# Side-chain changes in a minibinder against a CENP-V/GFA domain protein

The target was a CENP-V/GFA domain-containing protein from Sphingomonadales.

Target sequence: MQAARTGGCACGHVRFRVKGEPIFVNNCHCRRCQQQTGSTGVVNAFYESDRVEVLQGRLTEHMLVSGSGGPHLICRCRECGTALWSIYPRLGRLGLGLRVGTFDEPDTFTPDAVIYTESAMPWVTFPEGIPRFEQTYDFRTLLPAERVQRMLALMAQREAGAS

Starting binder: MRFRAGEVELRVTITESETERRARFEAFLIDERGEPVPMEPEGVEYVQPKAPGERLPDEAIERLARMYVEEWAIYVRVQQRAAAR

A model of the two together, with the target as the first chain:
């Protein structure tokens, strides 16, 4: 049985539920994340989109250009603007990067990696035992085989849907 | 501007002022009868700031539009395959 987690926006208008554990969790310190959140960065828990259910409320999308030049969509509560998840070009709409802070129990997540430490604010320290990378990592070498397979299956679905 | 990928049609409307250029992206699912049904979330905007008199090429908007409509089409196709089981 897979664990279920819930969350929502700051005003309570949007509520969501996820099924099971994320594919991966990144604590990103890139400049774009810092700008988008007004903070040290972001913690995103990535899920296949079919594991994420909106229980109530209306969302909007705001488009930015990603570092790769494709669309980065930030999905927000229509009423209060809380950012709930991102859609990045790498996975498209088949994968959602949920903001860990919007979960009811955010402390149940631990990052698999701290990324883009090259632009981290100088007063920030990183937890021991969590791999850190100046930019990013190869998920095939970092993640356990089970989660690598989920990532590969998602990429295969995306490729098959493209034809 | 219009873009098509699979059963998804994307309509892009550009508006422009002296200080910005806006592209509103509206995606529609073309149903069995050929009728467009708005997708949700409805309408997303991409904004390019500009200087007065500056001309910005359409290439960035066109690239985003092609990727956006393609990702919607992929999502729809995957969902349709799941529902057929």

All structures and binding effects here are computed predictions, and experiments might show otherwise.

## The binder's strand, loop and helix

In round 1, Val44Leu with Tyr75His rendered the binder far less potent in prediction. Val44, on a strand, had rested against target Glu61 and Met63, and helix residue Tyr75 against target Arg93. The variant could not be placed reliably on the target, so neither change could be singled out. The starting design remained the current lead.

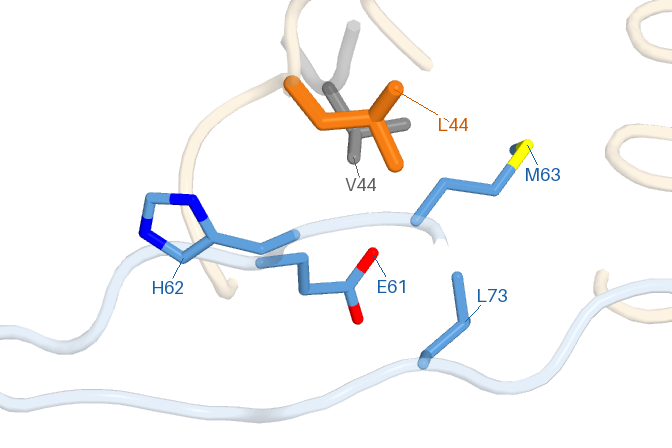
Val44Leu near target Glu61, His62 and Met63, with the old side chain gray, the new one orange and target residues blue. Here and below, any dashes link polar atoms that lie close in one sampled model; the text goes by what most predictions agree on, which may be fewer bonds.

Round 2's variant, Pro41Ala with Arg63Tyr, gave about the same predicted affinity and was not kept. Loop residue Pro41 had covered target Leu59, Thr60 and Glu61, whereas alanine only grazed Glu61. Tyr63 stayed against target Gly69 without arginine's hydrogen bond to its backbone. A new salt bridge from binder Glu42 to target Arg78 may have offset one lost between binder Glu40 and target Arg58.

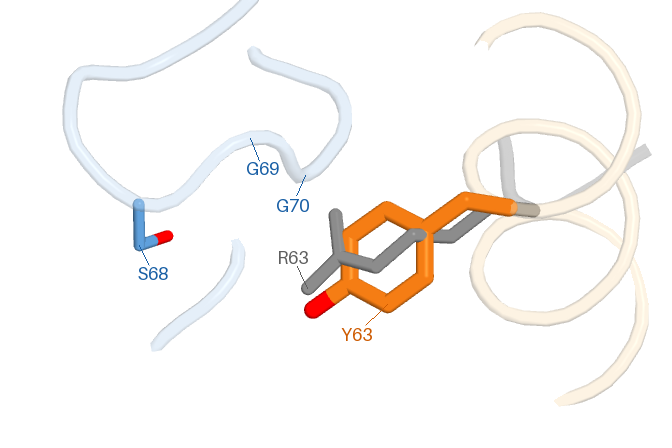
Arg63Tyr beside target Ser68, Gly69 and Gly70.

As a result of Tyr46Phe and Glu71Asp in round 3, predicted affinity increased, and the variant became the current lead. Strand residue Phe46 retained tyrosine's contacts with target Met63 and Val65, nonpolar side chains that may suit a ring without a hydroxyl. On the helix, the shorter Asp71 kept the salt bridge to target Arg158 and added a salt bridge and backbone hydrogen bond to target Arg93. Either change could have contributed.

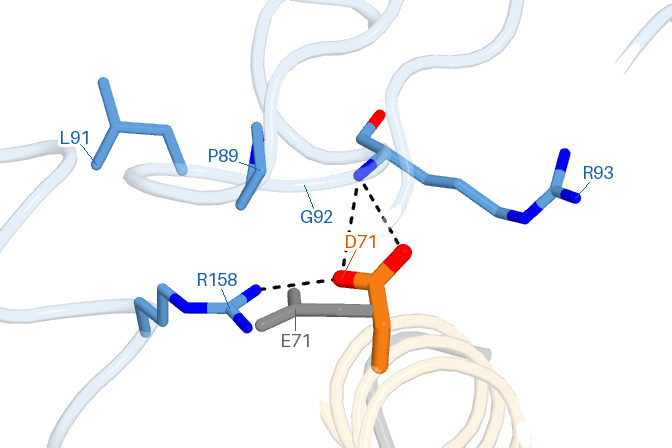
Glu71Asp among target Gly92, Arg93 and Arg158.

## Around target Met63 and Val65

In round 4, Phe25Asn with Phe46Val made the binder a weaker predicted partner than the current lead. Both rings had lain against target Met63, with Phe46 also reaching Val65. Asn25 scarcely met Met63 and Val46 had no lasting contact, suggesting that the smaller side chains left this hydrophobic patch poorly covered.

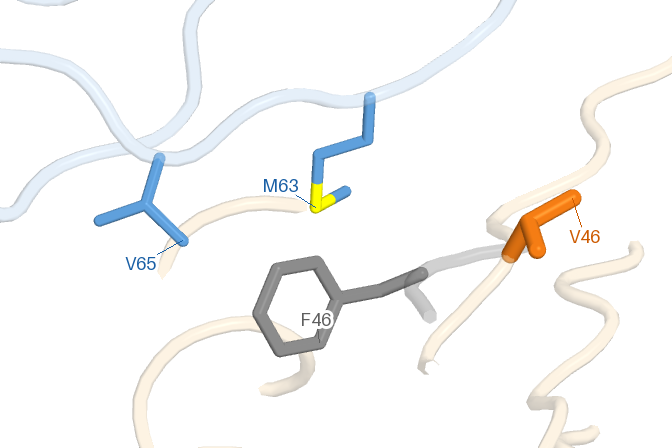
Phe46Val opposite target Met63 and Val65.

Round 5's variant, Ala60Leu with Arg77Lys, showed a predicted affinity gain and became the current lead. Leu60 extended from the helix to target Val65, which alanine had not reached, although binder Leu64 lost its own contact there. Lys77 kept arginine's hydrogen bond to the backbone of target Gly161 and added one to that of Ser163. Both were plausible sources of the gain.

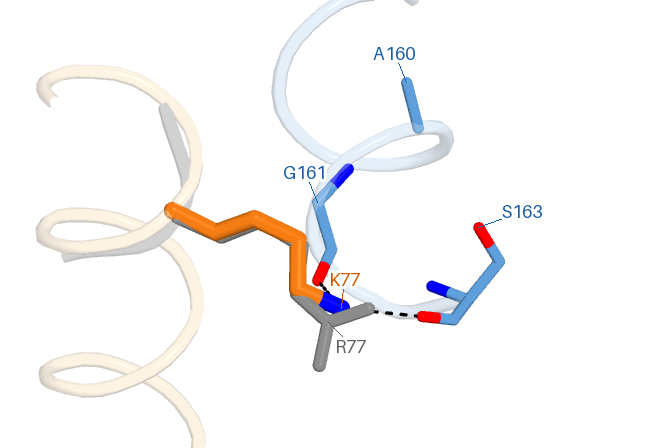
Arg77Lys beside target Ala160, Gly161 and Ser163.

## The helix face and its neighbors

As a result of Phe25Met and Asp71Gly in round 6, modelled affinity decreased. Met25 still touched target Met63, but Gly71 gave up aspartate's contacts with target Gly92, Arg93 and Arg158. That loss, along with glycine's tendency to loosen helices, may have outweighed a new hydrogen bond from binder Tyr68 to target Glu61.

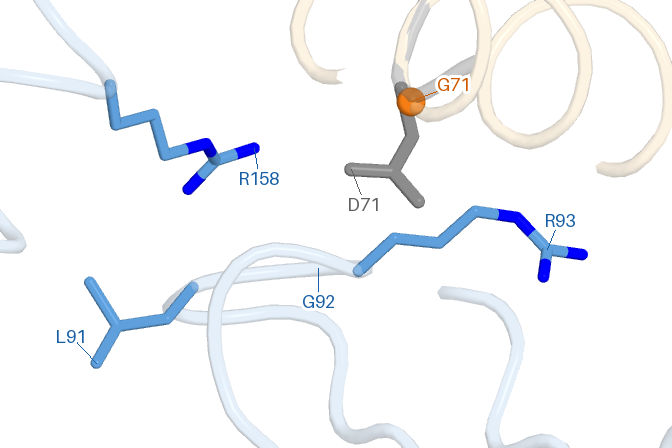
Asp71Gly near target Gly92, Arg93 and Arg158.

In round 7, Arg63Gln with Leu64Lys left the binder far less potent in the model. Gln63 lost the hydrogen bond to the backbone of target Gly69. Leu64 had nestled against target Met63, Gly70 and Pro71, whereas lysine lay along Met63 and Val65 and bonded to the Gly67 backbone. Binder Leu60 lost its contact with Val65, so the added charge may have disrupted this nonpolar patch.

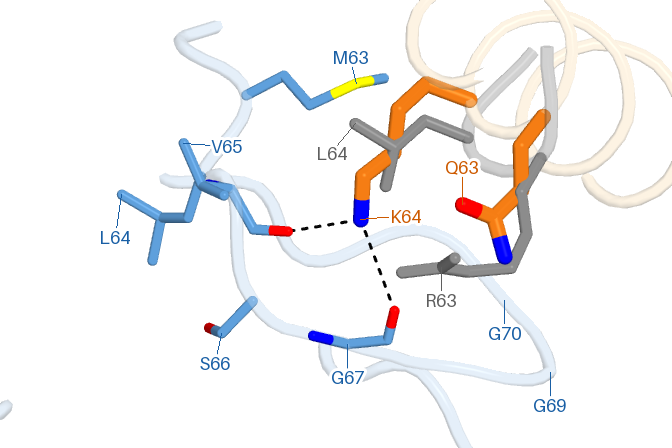
Leu64Lys and Arg63Gln along target Met63, Val65, Gly67 and Gly69.

Round 8's variant, Phe25Leu with Ile74Glu, brought a predicted affinity loss. Leu25 maintained contact with target Met63. Glu74 stayed against target Gly161 and Ala162 and replaced isoleucine's packing against Arg158 with a salt bridge. The ion pair may not have repaid the cost of partly burying a charge, though losing the ring at position 25 could also have mattered.

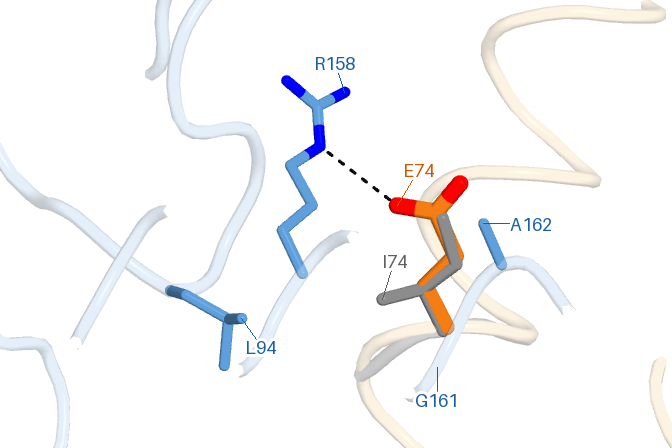
Ile74Glu among target Leu94, Arg158, Gly161 and Ala162.

With Tyr68Phe and Lys77His in round 9, predicted affinity held, and the current lead stayed unchanged. Phe68 kept the packing against target Met63 and Leu73 but lost the hydrogen bond to Arg93. His77 still touched target Gly161 without lysine's bonds to the target backbone. These hydrogen bonds therefore appeared dispensable.

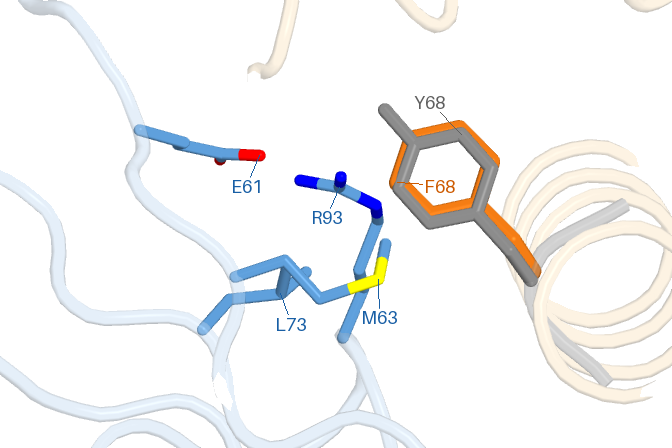
Tyr68Phe near target Glu61, Met63, Leu73 and Arg93.

In round 10, Glu40Phe with Ile74Glu rendered the binder less potent in prediction. Phe40 gave up the loop's salt bridge to target Arg58 and merely brushed Leu59. Glu74 again paired with target Arg158, while binder Asp71 lost its bond to the target Arg93 backbone. This second loss cast suspicion on Ile74Glu without isolating it.

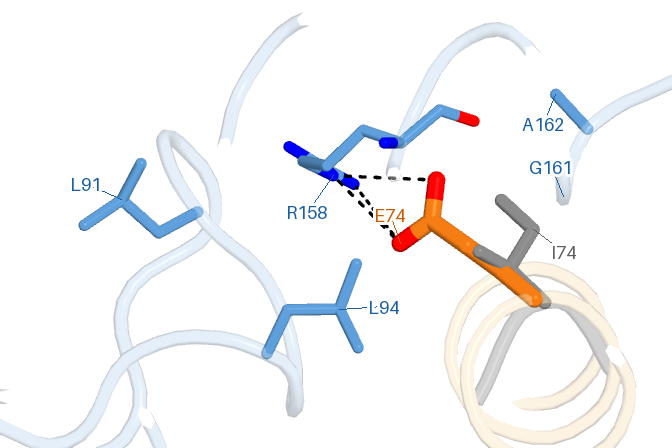
Ile74Glu beside target Leu91, Leu94 and Arg158.

Round 11's variant, Phe25Val with Asp71Gln, showed a large predicted affinity loss. It removed both the ring against target Met63 and the acid paired with target Arg158. No dependable bound structure emerged, leaving the new contacts unknown.

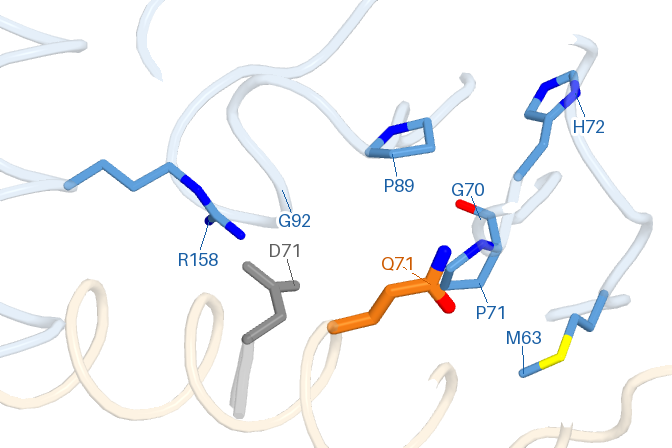
Asp71Gln overlaid on the current lead's pose, near target Pro71, Pro89, Gly92 and Arg158.

As a result of Phe46Tyr and Tyr68Phe in round 12, computed affinity fell sharply. Tyr46 still met target Met63 and Val65, and Phe68 again lost the bond to target Arg93. Nearby, binder Leu60 and Leu64 lost contact with target Val65 and Met63, respectively. Because Tyr68Phe had been tolerated in round 9, the hydroxyl at position 46 was the likelier cause, although the combination could have been responsible.

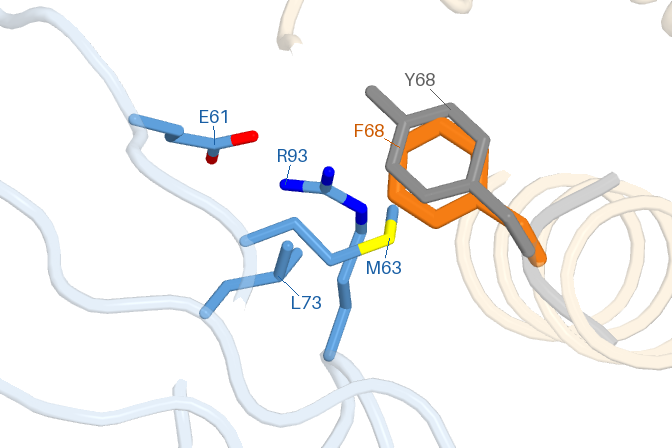
Tyr68Phe facing target Met63, Leu73 and Arg93.

In round 13, Met67Gly with Asp71Arg made the binder a far weaker predicted partner, with no reliable placement on the target. Met67 had covered target Gly70 and Pro71, which glycine had no side chain to do. Arg71 would also have brought positive charge near target Arg93 and Arg158, probably causing repulsion.

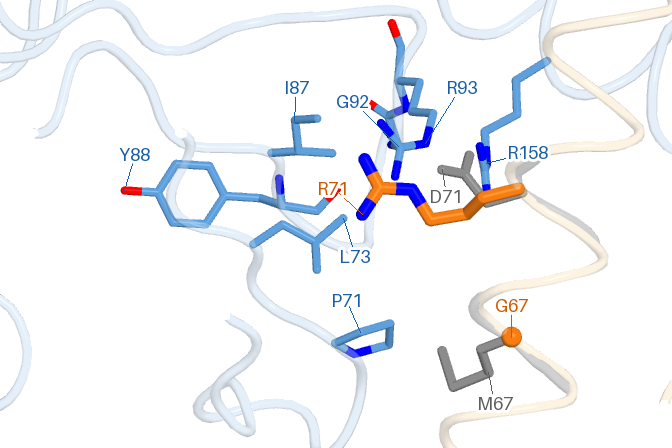
Asp71Arg and Met67Gly overlaid on the current lead's pose, near target Pro71, Arg93 and Arg158.

Round 14's variant, Asp71Glu with Ile74Glu, gave a large predicted affinity loss. Glu71 lost aspartate's contacts with target Arg93, and both glutamates formed salt bridges to target Arg158. Lying about a helical turn apart, the acids may have repelled each other while competing for that arginine.

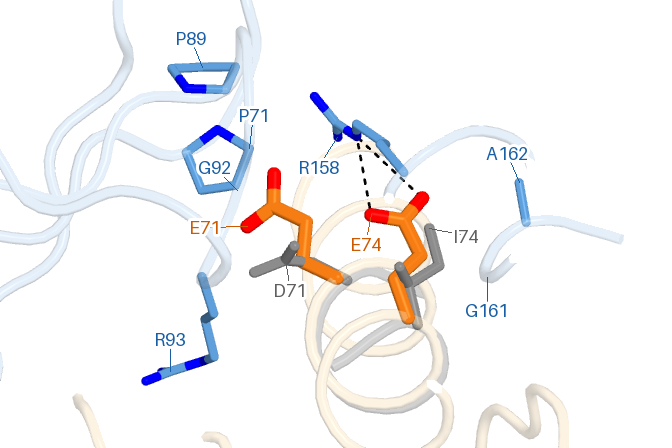
Asp71Glu and Ile74Glu around target Gly92, Arg93 and Arg158.

## The strand edge and the surface near target Pro89

With Val44Arg and Leu60Arg in round 15, expected affinity held, and neither change was kept. Val44 had touched target Glu61, His62 and Met63. Arg44 retained His62 and formed a main-chain hydrogen bond with Glu61, while Arg60 only skimmed target Val65. New bonds from binder Glu42 and Tyr68 to target Glu61 may have helped balance the lost packing.

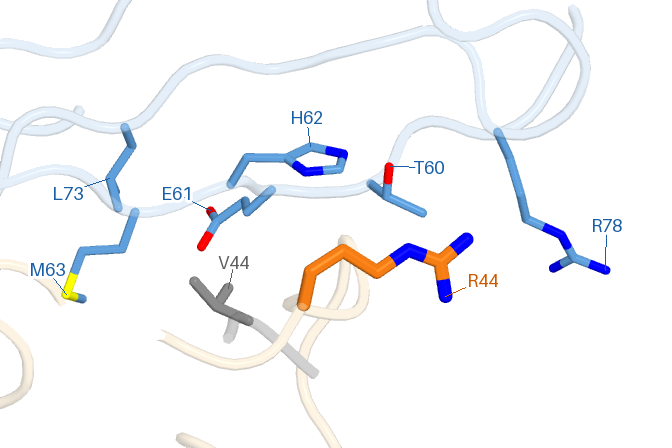
Val44Arg along target Glu61, His62 and Met63.

In round 16, Val44Ala with Asp71Trp rendered the binder more potent in prediction, and both changes were kept. Trp71 traded aspartate's polar bonds for broad packing against target Pro71, Leu73, Ile87, Tyr88, Pro89 and Gly92, a largely nonpolar surface suited to an indole ring. Ala44 touched only target Glu61, but binder Gly43 and Glu45 gained main-chain hydrogen bonds with that residue, suggesting closer strand pairing. The contributions of the two changes were not separated.

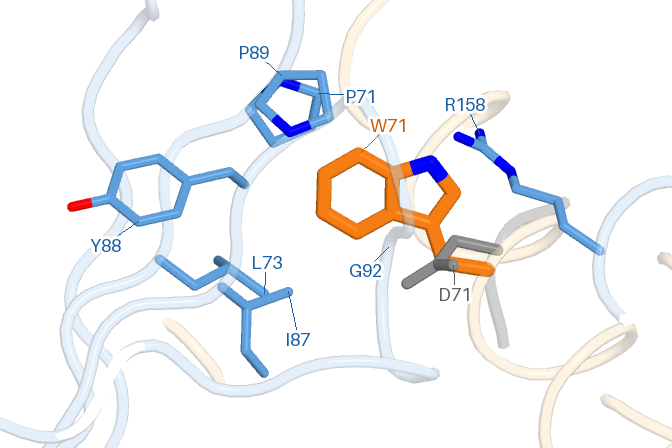
Asp71Trp against target Pro71, Leu73, Ile87, Tyr88 and Pro89.

## The whole interface

The round 16 design was the best overall, with far better predicted binding than the start. It carried Val44Ala, Tyr46Phe, Ala60Leu, Glu71Trp and Arg77Lys.

Final binder: MRFRAGEVELRVTITESETERRARFEAFLIDERGEPVPMEPEGAEFVQPKAPGERLPDELIERLARMYVEWWAIYVKVQQRAAAR

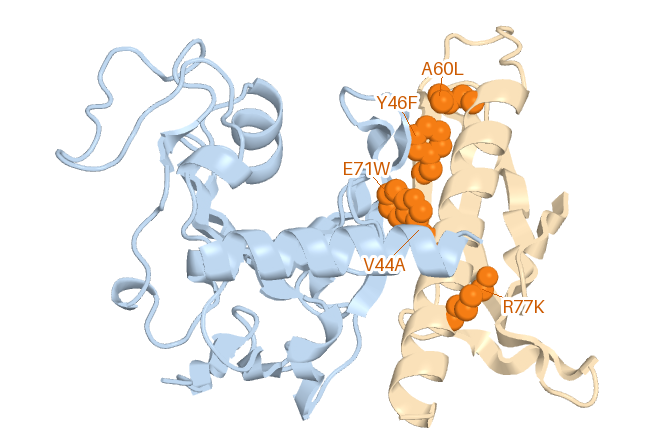
The final complex, with the target pale blue, the binder pale orange and side chains that differ from the start as orange spheres.

Although the paired changes made single-position conclusions tentative, the predictions favored hydrophobic cover over target Met63, Val65, Pro71 and Leu73. The binder supplied it through phenylalanines at 25 and 46, leucines at 60 and 64, Met67 and an aromatic ring at 68. At binder position 71, they favored tryptophan reaching toward target Ile87 and Pro89, with aspartate engaging target Arg93 and Arg158 as an alternative. Alanine at 44 suited backbone pairing with target Glu61, and isoleucine at 74 suited the surface around target Arg158. Lysine at 77 bonded to the target backbone, though histidine was tolerated.

The predictions disfavored variants with smaller side chains at binder positions 25 or 46, a hydroxyl at 46, lysine at 64, glutamate at 74, arginine or glutamine at 71, or glycine on the helix face. Overall, they favored preserving central nonpolar packing over adding peripheral hydrogen bonds or salt bridges.